# Side-chain changes in a minibinder for methylglyoxal synthase

The target was bacterial methylglyoxal synthase.

Target sequence: MRAPGGIQRPRARFDSGVRTVQTRQRLAIIAHDGKKADLVAFATFNRSRLSEYELVATGATGDLLRDKVGLDVESVTPGPHGGDVQIASRVVEGEVDAVIFLVDPLDKHPHDPDIQTLLRICNVRNVPLATNIATADVLISSPLLEGLRVAS

Starting binder sequence: GLSLVSKEEIDEFLDEIEENIEDVDVDEKIAVEDYKRFIKELPDEDLKDHMKSPVGQYYTKKMIYAQYKRNPEKKEKALERLEKLVEKLEKQ

All structures and binding effects described here were predicted by a model, not observed in experiments.

## The helix 2 and helix 4 contact surfaces

Trial 1 introduced p.Glu33Lys, p.Phe38Trp and p.Leu47Met, giving a likely better binder than the starting design. In binder helix 2, Trp38 lay against target Val40, Ala41 and Thr44, as Phe38 had, while binder positions 33 and 47 made no lasting target contact before or after. The larger indole may have covered this patch more fully, but its effect was not isolated. This variant became the working design.

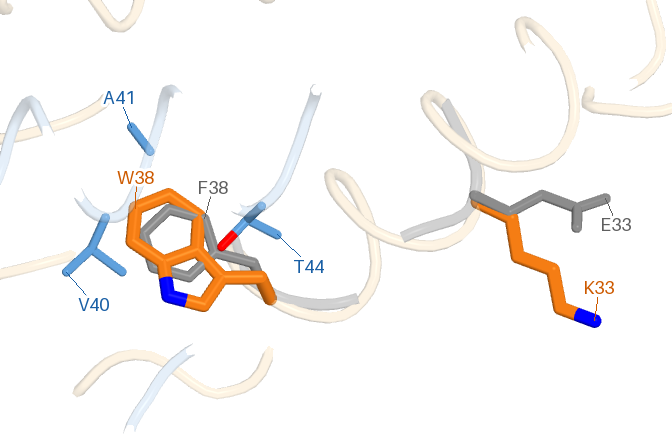
Mutations p.Phe38Trp and p.Glu33Lys with target Val40, Ala41 and Thr44, showing old side chains in gray, new ones in orange and target residues in blue. Throughout, dashed lines are the polar contacts of just the one model drawn; a bond that most other predictions lack is treated as absent in the text.

Trial 2 combined p.Asp27Tyr, p.Ala31Phe and p.Tyr58Ile, which our model estimated to diminish binding sharply. No reliable pose emerged, leaving the new contacts unknown. Previously, binder Asp27 had sat near the like-charged target Glu52, and binder Ala31 against target Phe45. Binder Tyr58 had covered target Ile133, Ala134 and Asp137, giving the last a hydrogen bond that an isoleucine side chain cannot supply. The mutations were discarded.

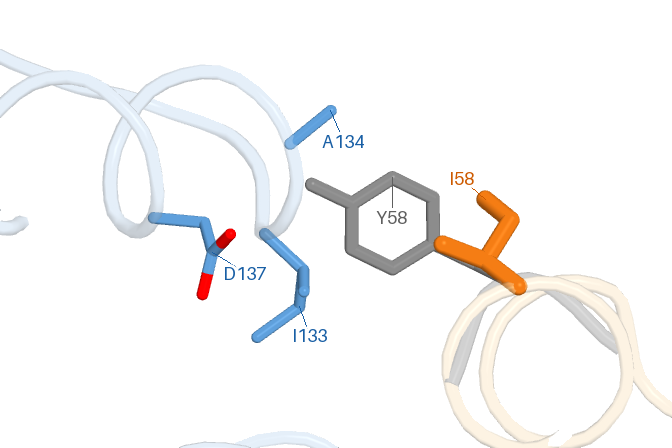
Mutation p.Tyr58Ile laid onto the earlier pose, with target Ile133, Ala134 and Asp137.

In trial 3, the variant carrying p.Tyr35Phe, p.Tyr58Glu and p.Tyr59Gln was predicted to lose much of its affinity. It could not be placed with confidence and was dropped. Binder Tyr35 had rested on target Phe45, while binder Tyr59 had contacted target Phe42, Phe45, Ile133 and Asp137 and hydrogen-bonded to Asn46 and Asp137. Removing two rings from helix 4 plausibly cost nonpolar packing, and binder Glu58 may also have repelled target Asp137.

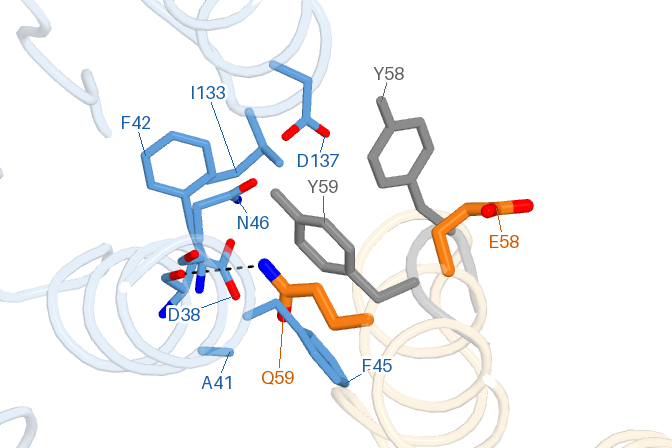
Mutations p.Tyr59Gln and p.Tyr58Glu with target residues including Phe42, Phe45, Asn46, Ile133 and Asp137.

## The periphery and beyond

Under p.Lys88Arg, in trial 4, the interface was expected to become stronger. Neither cationic side chain at this site in binder helix 5 steadily touched the target, so the contacts did not explain the gain. The mutation joined the working design.

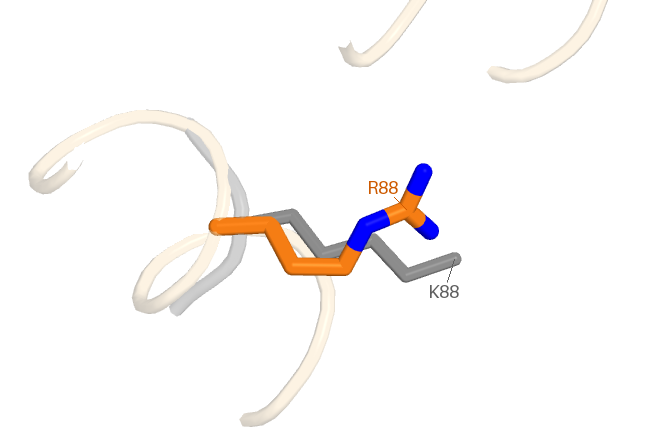
Mutation p.Lys88Arg, with no target residue near enough to draw.

Trial 5 placed p.His50Leu in binder helix 3, leaving predicted binding about on par with the working design. Both side chains only grazed target Ala41, so the more hydrophobic leucine probably had little surface to bury. Elsewhere, binder Asp27 came near the similarly acidic target Glu52. His50 was retained.

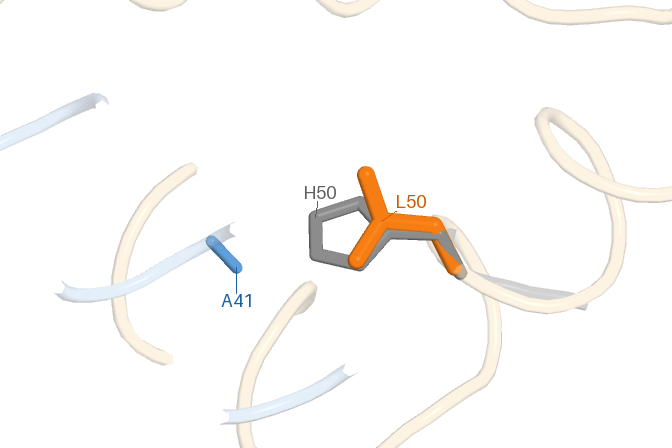
Mutation p.His50Leu with target Ala41.

## Around target Phe45 and Arg47

For trial 6, our model estimated that p.Asp34Asn, p.Trp38Phe and p.Gln67Leu together diminished binding. Binder Asp34 had formed a salt bridge with target Arg47, whereas neutral Asn34 merely brushed target Thr44 and Arg47. Binder Phe38 kept the same partners as tryptophan, and position 67 stayed out of steady contact. The lost charge pair, the smaller ring or both could have been responsible. None of the three was kept.

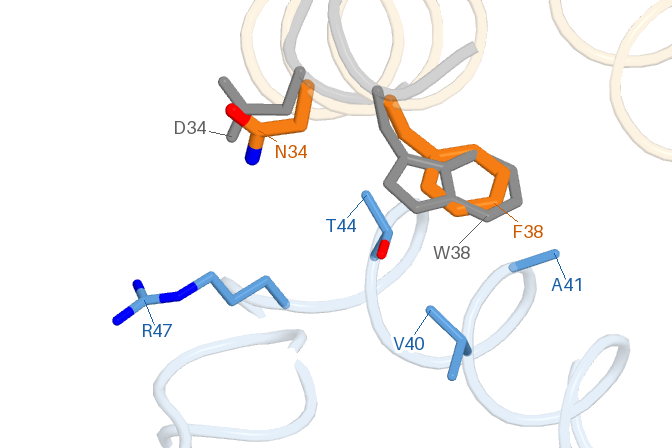
Mutations p.Trp38Phe and p.Asp34Asn with target Val40, Ala41, Thr44 and Arg47.

The p.Ala31Glu variant of trial 7 was predicted to lose affinity. Alanine had touched only target Phe45; glutamate also reached target Asn46 and Ser48 and hydrogen-bonded to the Ser48 backbone. However, binder Trp38 lost contact with target Thr44. The longer, charged side chain may have disturbed neighboring packing by more than its added contacts repaid, and it was set aside.

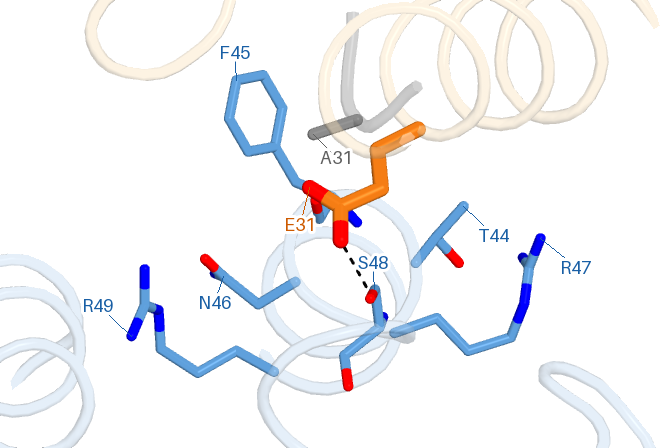
Mutation p.Ala31Glu with the target segment from Thr44 to Arg49.

With p.Ala31Tyr, in trial 8, the modelled interface became far weaker. The tyrosine met target Ser48 instead of Phe45, and the salt bridge between binder Asp34 and target Arg47 disappeared. This suggested too little room for a ring where helix 2 approached the target. The working design kept alanine.

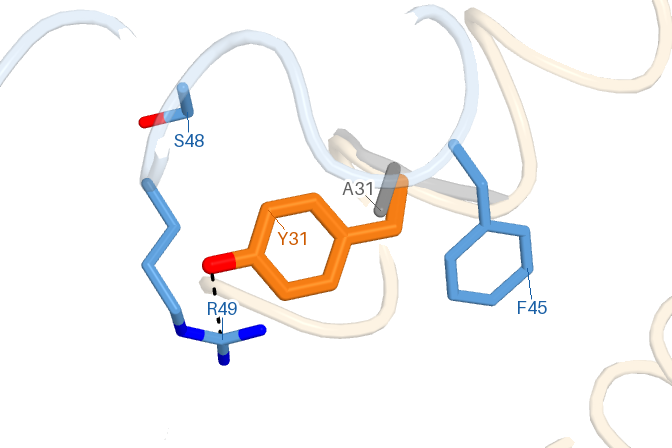
Mutation p.Ala31Tyr with target Phe45, Ser48 and Arg49.

## Across target Phe45 and Asp137

Trial 9 introduced p.Ala31Ile, p.Trp38His and p.Lys62Tyr, yielding what was predicted to be a much poorer binder. Its pose was uncertain, and it was not pursued. Binder Lys62 had lain against target Phe45 and formed a salt bridge with target Asp137, a pairing unavailable to neutral tyrosine. Branched Ile31 may also have crowded target Phe45, while His38 offered less nonpolar surface for the patch at target Val40.

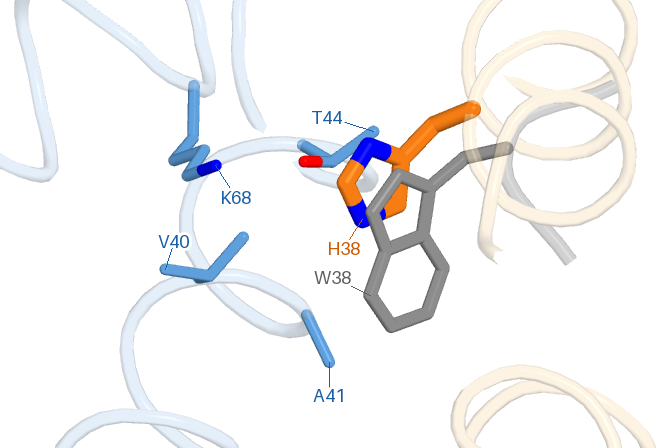
Mutation p.Trp38His with target Val40, Ala41, Thr44 and Lys68.

In trial 10, our model estimated that p.Ala31Ile, p.Tyr35Ser and p.Lys62His greatly reduced binding. All three original binder residues had contacted target Phe45, with Tyr35 also reaching target Ala41. The mutations may have dismantled the enclosure around that phenyl ring, although without a dependable pose this remained conjecture. The working design was unchanged.

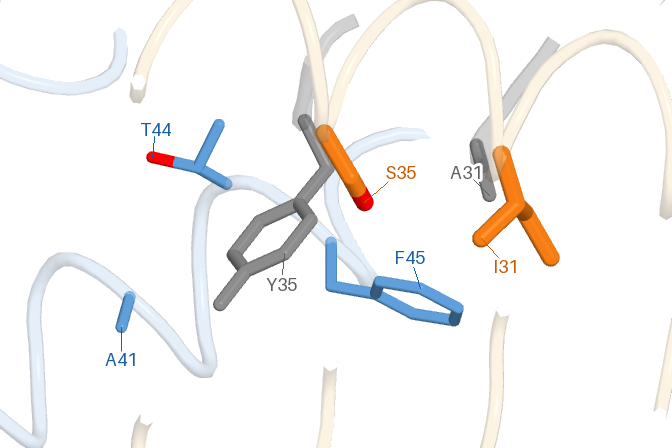
Mutations p.Tyr35Ser and p.Ala31Ile laid onto the earlier pose, with target Ala41, Thr44 and Phe45.

The p.Lys62Ser variant of trial 11 was expected to suffer a large loss of affinity. Serine made no persistent target contact, forfeiting both the packing on target Phe45 and the salt bridge to target Asp137. Lysine, which was retained, apparently suited this site by offering a long aliphatic stem to the ring and a positive tip to the carboxylate. Its removal could also have contributed in trials 9 and 10.

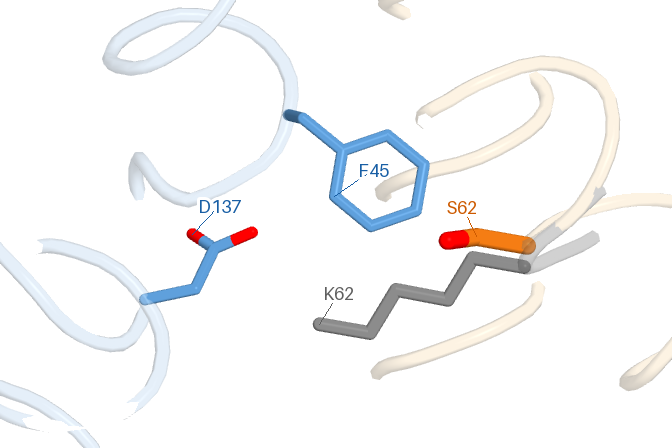
Mutation p.Lys62Ser with target Phe45 and Asp137.

Under p.Ala31Ser, p.Tyr65Arg and p.Ala66Ile, in trial 12, the computed interface became stronger. Binder Ser31 preserved the packing against target Phe45 and added a hydrogen bond to its backbone. Binder Ile66 lightly touched the same residue, which Ala66 had not steadily reached, while position 65 remained without stable contact. A hydroxyl small enough to fit was a plausible source of the gain, but the contributions were not separated. All three mutations were carried forward.

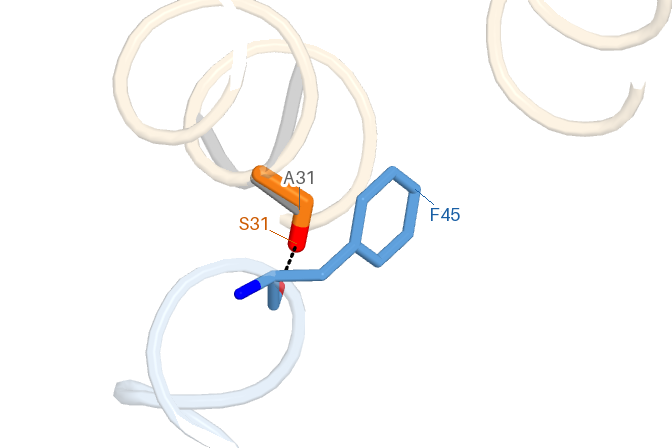
Mutation p.Ala31Ser with target Phe45.

Trial 13 put p.Ser31Phe in the binder, making it a far poorer predicted partner than the working design. Phenylalanine still touched target Phe45, but the backbone hydrogen bond was gone and the binder shifted. Binder Trp38 left target Val40 and Thr44 for Phe45, and binder Asp34 separated from target Arg47. New packing and a salt bridge between binder Asp27 and target Arg49 apparently did not compensate. Bulk again seemed to displace helix 2, and serine stayed.

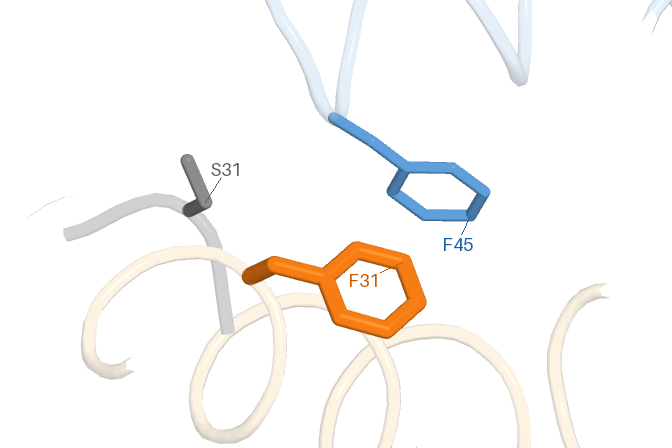
Mutation p.Ser31Phe with target Phe45.

In trial 14, our model estimated that p.Tyr59Phe left binding essentially unchanged. The ring stayed against target Phe42, Phe45 and Ile133, while the hydrogen bond to target Asn46 and all of this residue's contact with target Asp137 were lost. Aromatic packing therefore appeared to matter more here than the hydroxyl. The working design kept Tyr59.

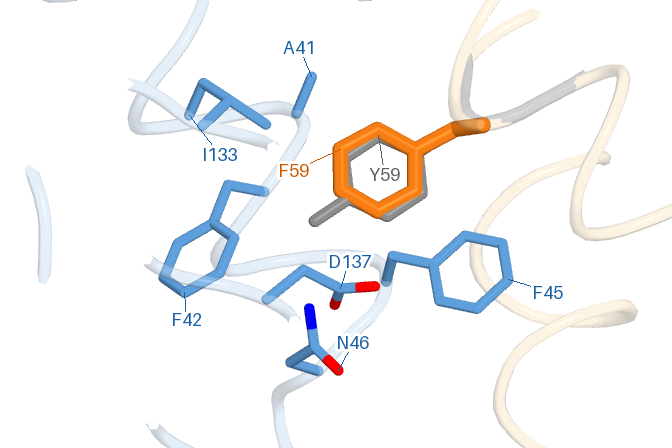
Mutation p.Tyr59Phe with target Ala41, Phe42, Phe45, Asn46, Ile133 and Asp137.

The trial 15 variant, with p.Ser31Asn, p.Tyr59Lys and p.Lys62Tyr, was predicted to lose a great deal of affinity. No trustworthy pose was obtained, and it was discarded. The mutations enlarged the side chain beside target Phe45, put a charge where a ring had met the hydrophobic patch, and removed the lysine paired with target Asp137. Any of these could have contributed.

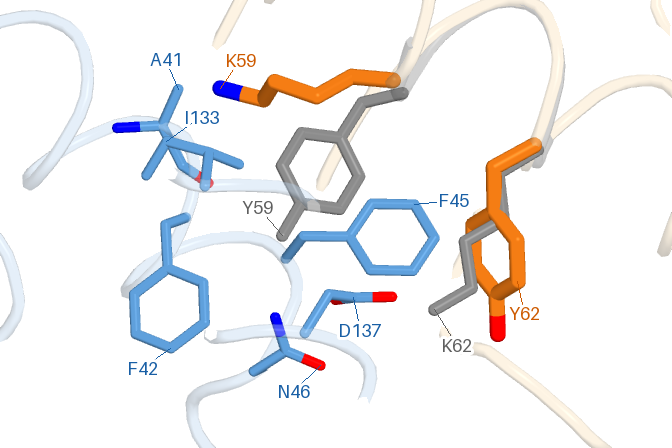
Mutations p.Tyr59Lys and p.Lys62Tyr laid onto the earlier pose, with target residues including Phe42, Phe45, Ile133 and Asp137.

## The interface as a whole

The best design was that of trial 12, carrying p.Ala31Ser, p.Glu33Lys, p.Phe38Trp, p.Leu47Met, p.Tyr65Arg, p.Ala66Ile and p.Lys88Arg. Its interface was modelled with confidence, and its predicted binding far exceeded that of the starting design.

Final binder sequence: GLSLVSKEEIDEFLDEIEENIEDVDVDEKISVKDYKRWIKELPDEDMKDHMKSPVGQYYTKKMIRIQYKRNPEKKEKALERLEKLVERLEKQ

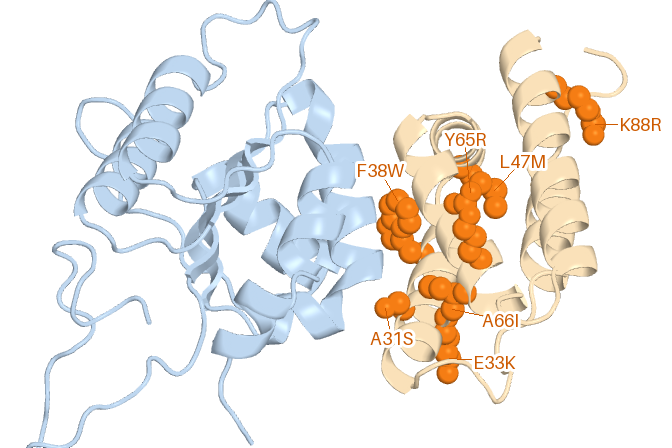
The final complex, with the target in pale blue, the binder in pale orange and side chains that differ from the start as orange spheres.

The predictions favored a binder that surrounded target Phe45 using helices 2 and 4. On helix 2, this meant a small serine or alanine at position 31, an acidic residue at 34 facing target Arg47, tyrosine at 35, and a large aromatic at 38 over target Val40, Ala41 and Thr44. On helix 4, it meant tyrosine or phenylalanine at 59 and a long, cationic side chain at 62 spanning target Phe45 and Asp137. Binder Tyr58 added a hydrogen bond to target Asp137, and binder Val55 rested on target Asp38 and Ile133. Single mutations supported the preferences at 31, 59 and 62, whereas 34, 35, 38 and 58 changed only in combinations and 55 was never varied.

The changes most clearly disfavored in the predictions were an aromatic ring or glutamate at binder position 31 and a short, neutral replacement for Lys62. More tentatively, they also argued against neutralizing binder Asp34, shrinking Trp38 or removing the rings at 35, 58 and 59.